Refining a minibinder against a DUF2187 domain-containing protein

The surface covered by this binder runs across strands, loops and helical segments of a DUF2187 domain-containing protein from Lactobacillales, and it mixes acidic side chains with hydrophobic ones. The binder is an 80-residue miniprotein that meets it with helices 1 and 3.

The target sequence, which may be one domain of the protein, is: MVRVFDYEKWQFKKIRVFLNDGTSTVGELLSIDDVADNDVDDALVLDVDGNPNIGRPIYQKDIKSIELAD

The starting binder is: NNEDAALIFFFPKQFMKEAVALMGQAKTIEEFEKILDDLFEKYMSLFANATGGDEELSDAFEEILEFARDKLLKQWKRAQ

This is the structural model for those sequences.
């Protein structure tokens, strides 16, 4: 299982996140959320391309793998 | 309008980037709180100048910065 806090070093870098459902998302890592903040799970908060939101959470339980995207 | 909406997403990201760049200079939570207070005032002024002082937009922006501030304090604590 991926541990999202291991990736805090990639803050403000573009990353690609592969999800357990076979899809992927690319975005700039803005921050990491603790499960205590949202009552769901630890999460990456991404600024995704084409999305006007400041950040979108991707929950640790849904993540298969993470890599740098340039 | 569309330009104002873009600013409400652009400025919080810049605020966060500056705060993270300065995070290592603070040796205590009080020192980091002062850094965040100074940046908060800076970005409220920048946003107000960019939007012509629109009160409704400034209130929304303030709430966004408050949320970002809370996340940054937790991040500073994790880095200790």
């Amino acid at each position: 299982m991926v541990r999202v806090f291991d990736y805090e070093k990639w803050q403000f870098k573009k990353i690609r996140v592969f999800l357990n459902d076979g899809t992927s998302t690319v975005g700039e890592l803005l921050s990491i959320d603790d499960v205590a903040d949202n009552d769901v799970d630890d999460a990456l908060v991404l600024d995704v391309d084409g999305n006007p939101n400041i950040g979108r959470p991707i929950y640790q339980k849904d993540i298969k793998s993470i890599e740098l995207a340039d | 309008n569309n330009e104002d909406a873009a600013l409400i997403f652009f400025f919080p990201k810049q605020f966060m980037k500056e705060a993270v760049a300065l995070m290592g200079q603070a040796k205590t939570i009080e020192e980091f709180e002062k850094i965040l207070d100074d940046l908060f005032e800076k970005y409220m002024s920048l946003f107000a100048n960019a939007t012509g002082g629109d009160e409704e937009l400034s209130d929304a922006f303030e709430e966004i910065l408050e949320f970002a501030r809370d996340k940054l304090l937790k991040q500073w604590k994790r880095a200790q």

Every structure and outcome here reflects a computed view of the interface, not a laboratory measurement. Each step mutates the working design, meaning the best binder so far, and is compared with it. Mutations carry forward only where stated.

The first step, K71R in helix 3, leaves the predicted stability of the complex about the same. The binder's Lys71 forms a salt bridge with target Asp33, and arginine keeps it while also reaching target Asp37. The added contact brings no clear benefit, so lysine stays.

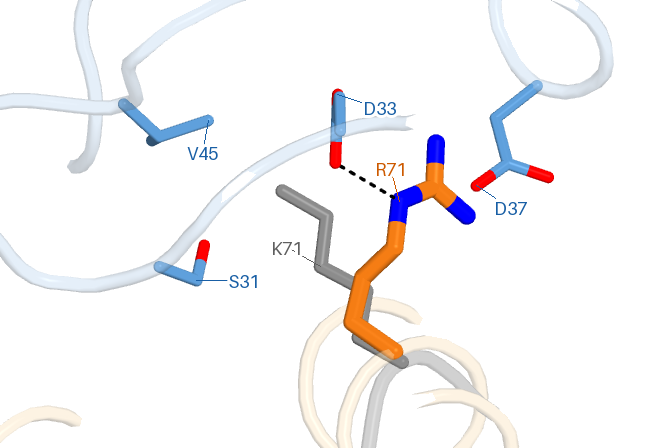
K71R beside target Asp33 and Asp37, with the old side chain in gray, the new one in orange and target residues in blue. Only one of the repeated predictions is pictured each time, with dashes for its possible hydrogen bonds; some don't hold up in repeat predictions, and the text doesn't count them.

M16P and R78E together are predicted to destabilize the complex severely. In helix 1, Met16 rests on target Leu30, while Arg78 in helix 3 lies against target Phe5 and pairs with Glu8. The variant cannot be placed reliably on the target. Either mutation could be responsible, since proline tends to break helices and glutamate would face another acid.

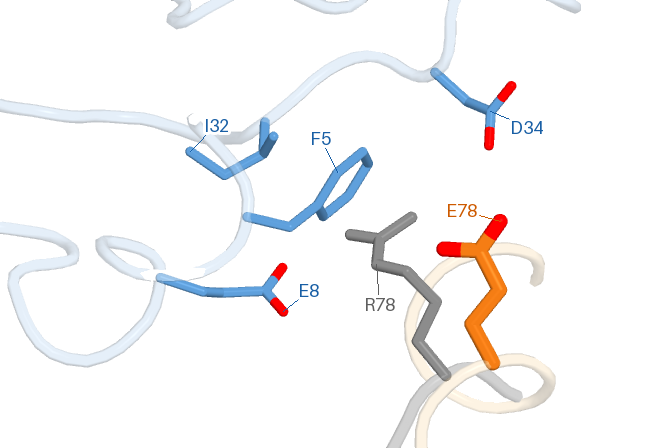
R78E near target Phe5 and Glu8, with the variant laid onto the earlier design's pose.

R78P alone underperforms in silico by a wide margin, again without a dependable binding pose. Proline has neither the charge to pair with target Glu8 nor much reach toward Phe5, and it may also distort the end of helix 3.

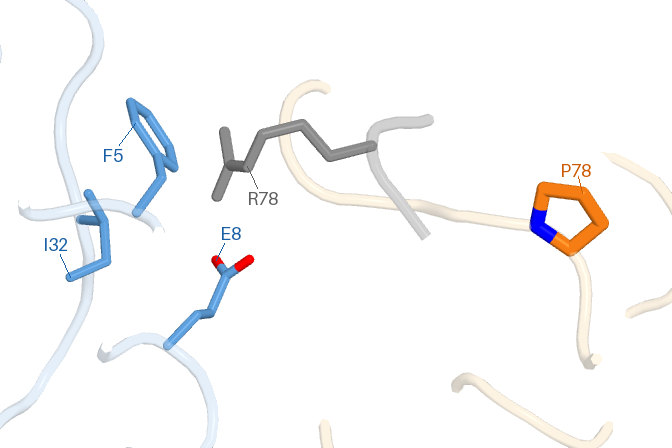
R78P near target Phe5 and Glu8, with the variant superimposed on the earlier design's pose.

K74N, also in helix 3, is predicted to destabilize the complex. Lysine lies along target Asp37 and pairs with its charge, whereas the shorter, neutral asparagine finds no lasting partner. Farther off, binder Phe9 loses touch with target Ile54. Position 74 probably needs length, positive charge or both.

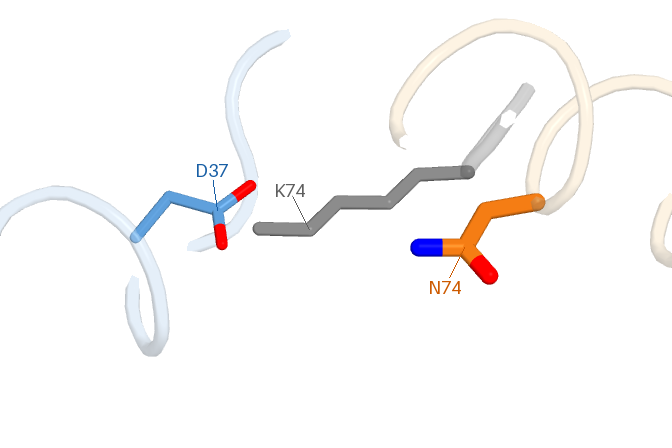
K74N beside target Asp37.

Combining V20L with Q75E gives a variant that greatly underperforms in silico. Val20 in helix 1 sits against target Gln11 and Phe12, and Gln75 in helix 3 hydrogen-bonds to the same Gln11. With no trustworthy pose for the variant, the cause is uncertain: leucine may crowd the site, or glutamate may be repelled by the acidic surface.

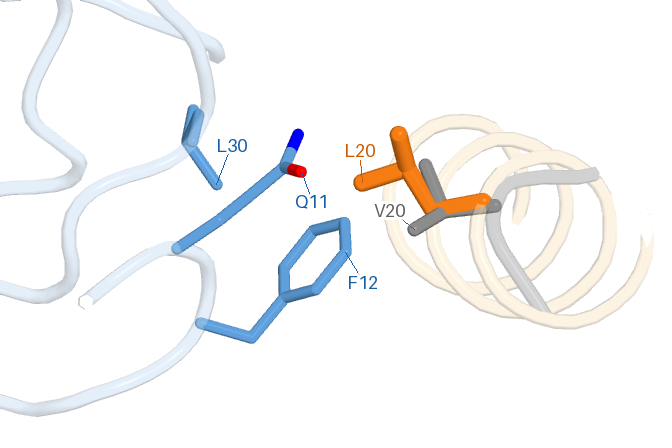
V20L near target Gln11, Phe12 and Leu30, with the variant overlaid on the earlier design's pose.

Next come F9V and K13N in helix 1, which are predicted to destabilize the complex. Phe9 covers the target loop of Pro52, Asn53 and Ile54, but valine reaches only Ile54. Lys13 forms salt bridges with target Glu28 and Asp47 and leans on Leu30, while asparagine merely grazes Leu30. Binder Met16 also leaves that leucine. A new hydrogen bond from binder Lys71 to target Ser31 apparently cannot make up for these losses.

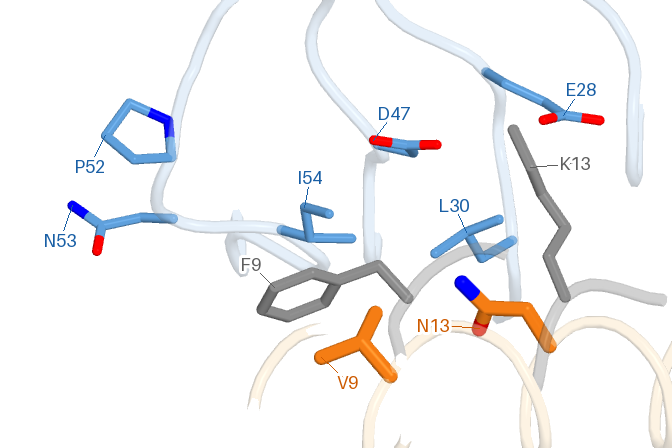
F9V and K13N with target Glu28, Leu30, Asp47 and the loop from Pro52 to Ile54.

P12T, in helix 1, outperforms the working design in silico. The binder's Pro12 only brushes target Ile54, and threonine has no stable contact of its own. Elsewhere, though, binder Phe9 gains packing against target Leu30, and binder Lys71 hydrogen-bonds to target Ser31. Replacing proline restores a backbone NH, which may let the helix settle into a better shape. P12T joins the working design.

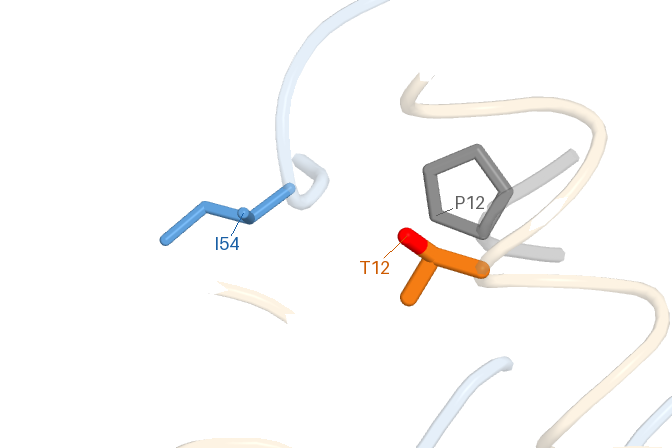
P12T beside target Ile54.

K71R with R78H is predicted to destabilize the complex strongly. His78 stays against target Phe5 but lacks arginine's salt bridge to Glu8. Arg71 trades lysine's bonds to target Ser31 and Asp33 for glancing contacts, and binder Phe9 shifts away from target Asn53 and Ile54. Because K71R alone makes little difference in the starting binder, suspicion falls on R78H, although Arg71 sits differently here and may share the blame.

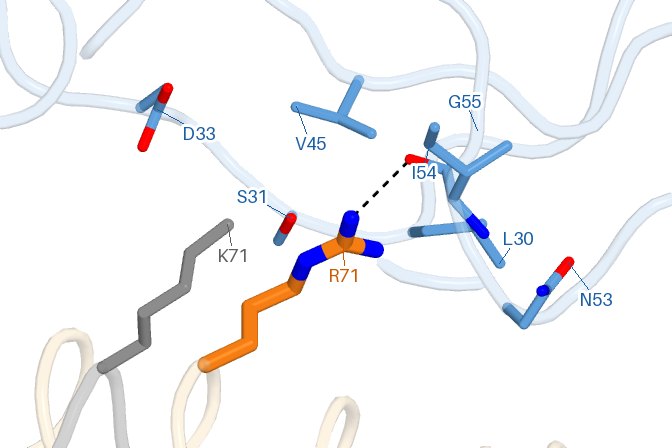
K71R among target Leu30, Ser31, Asp33 and Ile54.

With N2K and Q75R, the binder underperforms heavily in silico. Position 2, at the start of helix 1, merely exchanges a faint contact with target Pro52 for one with Asn53. Arg75, like the glutamine it replaces, lies against target Glu8 and hydrogen-bonds to Gln11. These local contacts do not explain the result, but binder Phe9 loses target Asp47, Asn53 and Ile54, suggesting that the whole binder shifts.

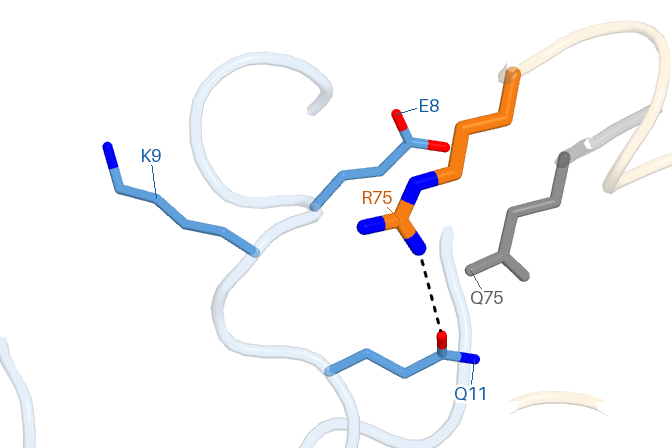
Q75R beside target Glu8, Lys9 and Gln11.

For Q75M, the prediction is a large destabilization of the complex. Methionine is similar to glutamine in size but lacks its amide, and it only skims target Glu8 and Gln11. Helix 1 rearranges too, with Phe9 losing target Asp47 and Ile54, and Lys13 losing target Leu30. Glutamine's particular fit and hydrogen bond may help hold the binder in register.

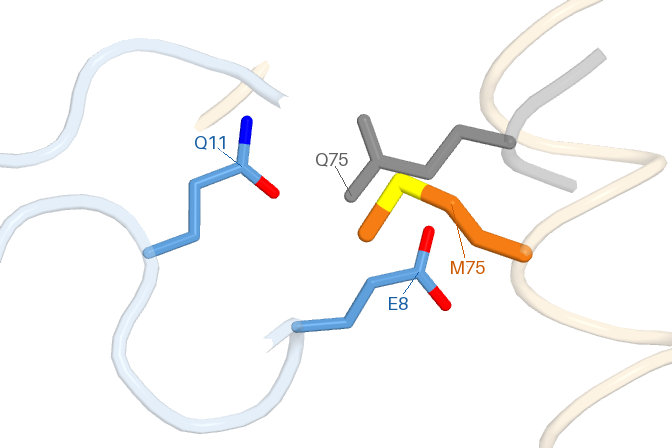
Q75M beside target Glu8 and Gln11.

A5M and K13R, both in helix 1, underperform in silico. Ala5 lightly touches target Pro52 and Asn53, and methionine makes no steady contact. Arg13 reproduces lysine's salt bridges to target Glu28 and Asp47 and its packing on Leu30. The contacts offer no clear explanation.

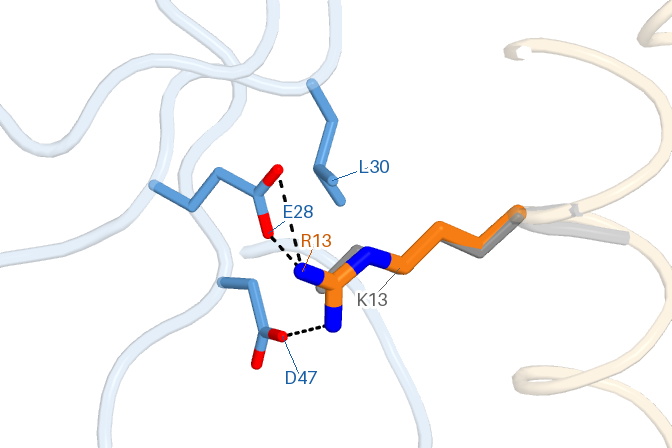
K13R with target Glu28, Leu30 and Asp47.

Pairing F9H with K13Y is predicted to destabilize the complex. His9 still covers the target loop from Pro52 to Ile54 but gives up phenylalanine's contacts with Leu30 and Asp47. Tyr13 lies against target Phe12 and Leu30 and hydrogen-bonds to Glu28, yet it cannot replace lysine's salt bridges. Binder Lys17 also loses its bridge to target Glu28, so weaker charge pairing is a plausible cause.

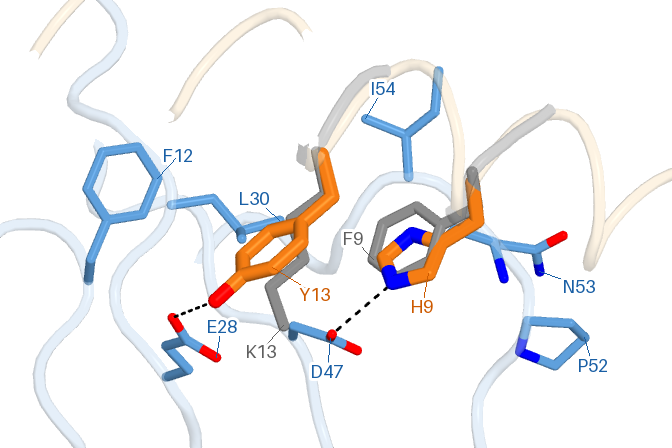
F9H and K13Y with target Phe12, Glu28, Leu30, Asp47 and Ile54.

The helix 1 mutations K17I and V20W underperform sharply in silico. Ile17 keeps lysine's contact with target Phe12 but cannot pair with Glu28. Trp20 touches target Gln11 as well as Phe12, where valine in the working design meets only Phe12. In helix 3, Lys71 and Gln75 rearrange their bonds. The lost charge, the added bulk or both may be at fault.

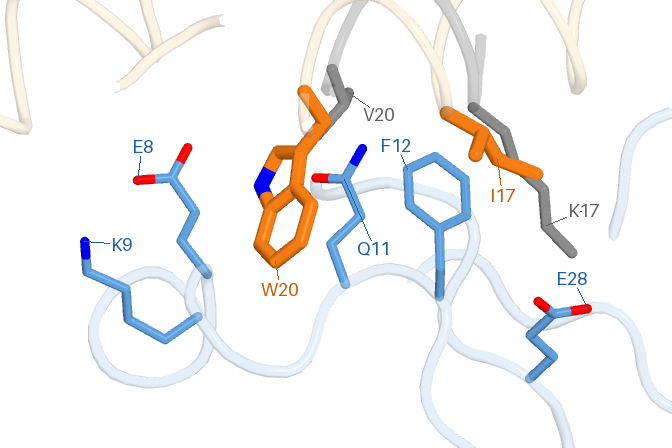
V20W and K17I with target Gln11, Phe12 and Glu28.

A5R together with F9Y is predicted to destabilize the complex. Arg5, like alanine, hardly engages the target. Tyr9 adds a hydrogen bond to target Asp47 and stays on Ile54, but loses Leu30, Pro52 and Asn53. In this pair, the new bond may not repay the lost packing.

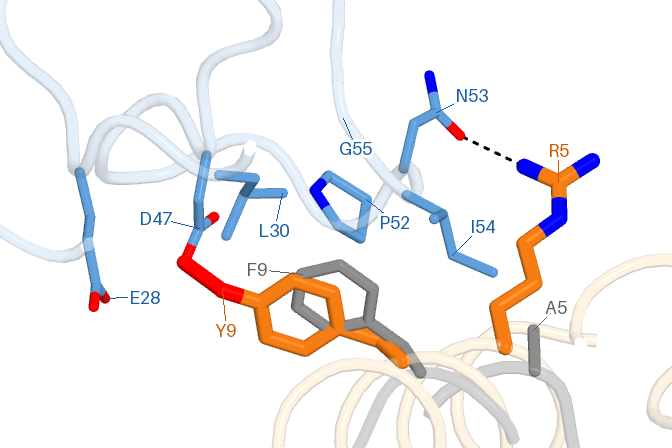
F9Y and A5R with target Leu30, Asp47, Pro52, Asn53 and Ile54.

A variant carrying F9L and K13P underperforms by a long way in silico. Of phenylalanine's target partners, Leu9 retains only Pro52 and Asn53. Pro13 abandons target Glu28, Asp47 and Leu30, and it probably disturbs helix 1 as well.

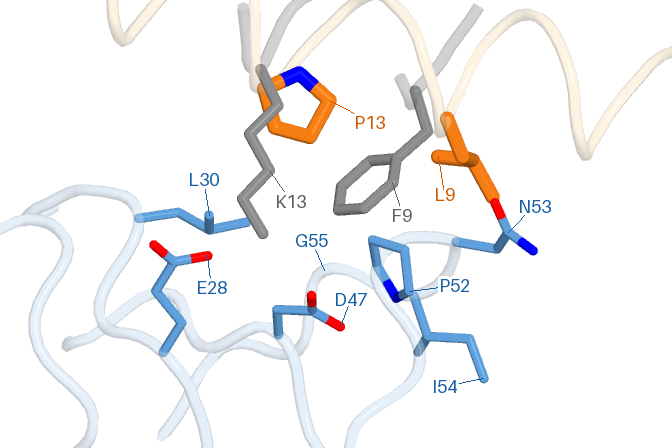
F9L and K13P with target Glu28, Leu30, Asp47, Pro52 and Asn53.

M16L and F67A together are predicted to stabilize the complex. Where Met16 touches target Leu30, the branched leucine spans Leu30 and Phe12, a good chemical match for these hydrophobic strand residues. Position 67 in helix 3 has no steady target contact before or after, so any effect there is likely indirect. Binder Val20 gains target Gln11, and binder Lys71 settles against target Asp33 while releasing Ser31. The credit cannot be divided, and both mutations enter the working design.

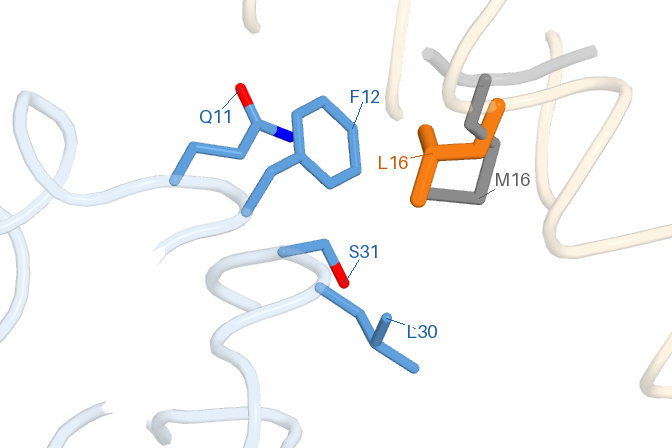
M16L with target Gln11, Phe12, Leu30 and Ser31.

At the same helix 1 position, L16F underperforms in silico. The ring lies against target Ser31 instead of Phe12 and Leu30, and binder Lys71 loses its packing on target Asp33. Phenylalanine seems too large for the spot that leucine fills.

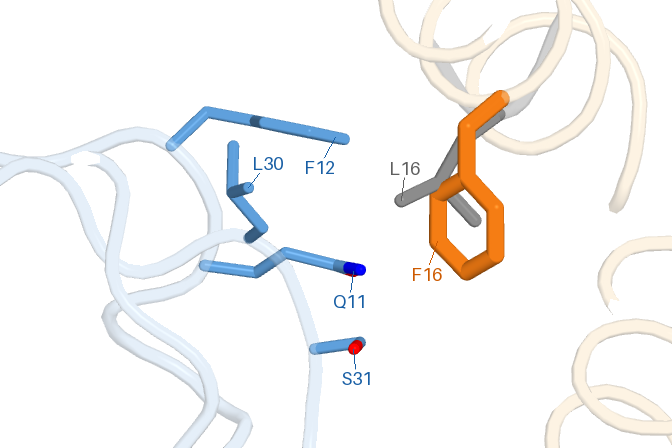
L16F with target Phe12, Leu30 and Ser31.

L16Y plus K74R is predicted to destabilize the complex greatly. Tyr16 likewise leaves target Phe12 and Leu30 for Ser31, and binder Lys71 again loses packing on target Asp33. Lys74 in the working design pairs with target Asp34 and Asp37, while arginine holds only Asp37. An oversized ring and poorer charge pairing may each contribute.

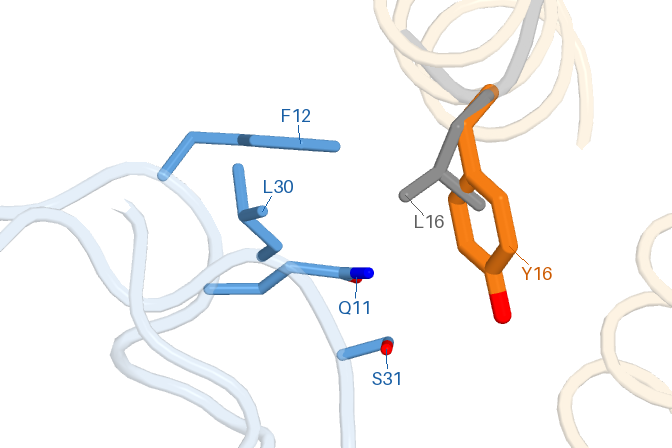
L16Y with target Phe12, Leu30 and Ser31.

With F9H and D70H, the binder outperforms the working design in silico. His9 gives up phenylalanine's packing on target Leu30, Asn53 and Gly55, but stays against Asp47 and Ile54 and hydrogen-bonds to Asp47. In helix 3, Asp70 has no lasting partner, whereas His70 hydrogen-bonds to target Asp37 and removes a negative charge near that acid. Binder Thr12 now rests on target Ile54. F9H also appears in the underperforming pair with K13Y, so its own contribution is uncertain. Both mutations are kept.

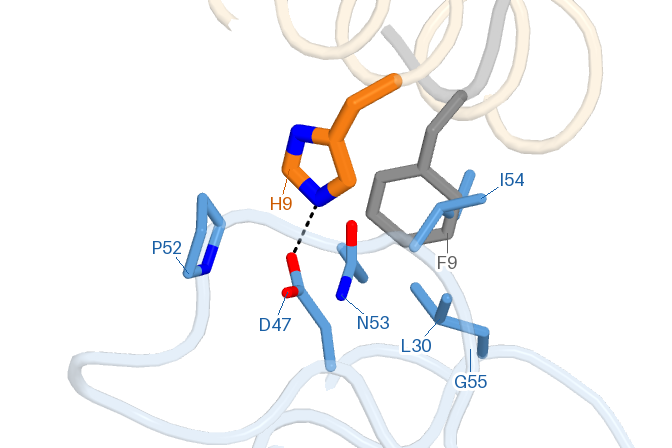
F9H with target Leu30, Asp47, Asn53, Ile54 and Gly55.

The best design overall carries F9H, P12T, M16L, F67A and D70H. It far outperforms the starting binder in silico, and its interface is predicted with confidence.

Its sequence is: NNEDAALIHFFTKQFLKEAVALMGQAKTIEEFEKILDDLFEKYMSLFANATGGDEELSDAFEEILEAARHKLLKQWKRAQ

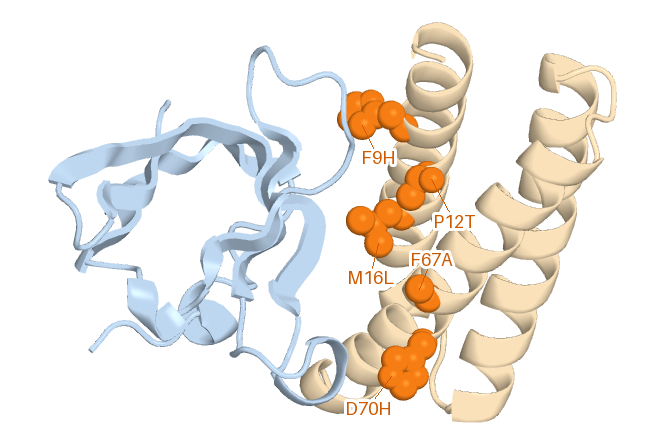
The whole final complex, with the target in pale blue, the binder in pale orange and side chains that differ from the start as orange spheres.

Against this target, the predictions favor long, positively charged side chains facing the acids. Binder Lys13 pairs with target Glu28 and Asp47, and binder Lys17 shares Glu28. On helix 3, Lys71 meets target Asp33, Lys74 meets target Asp34 and Asp37, and Arg78 pairs with target Glu8 while resting on Phe5. No variant that swaps lysine for arginine comes out ahead.

They also favor modest aliphatic side chains, binder Leu16 and Val20, over target Phe12, and glutamine at binder position 75 to hydrogen-bond with target Gln11. Binder position 9 appears to suit a ring against target Asp47 and Ile54, either phenylalanine or histidine, the latter favored in combination with binder His70 facing target Asp37.

The changes to avoid, on the same computed evidence, are proline in the contacting helices, aromatic rings at position 16, replacement of Gln75, and loss of the basic side chains at 74 and 78. Extra bulk at 20 and uncharged residues at 13 or 17 also look unfavorable, though these appear only alongside other mutations.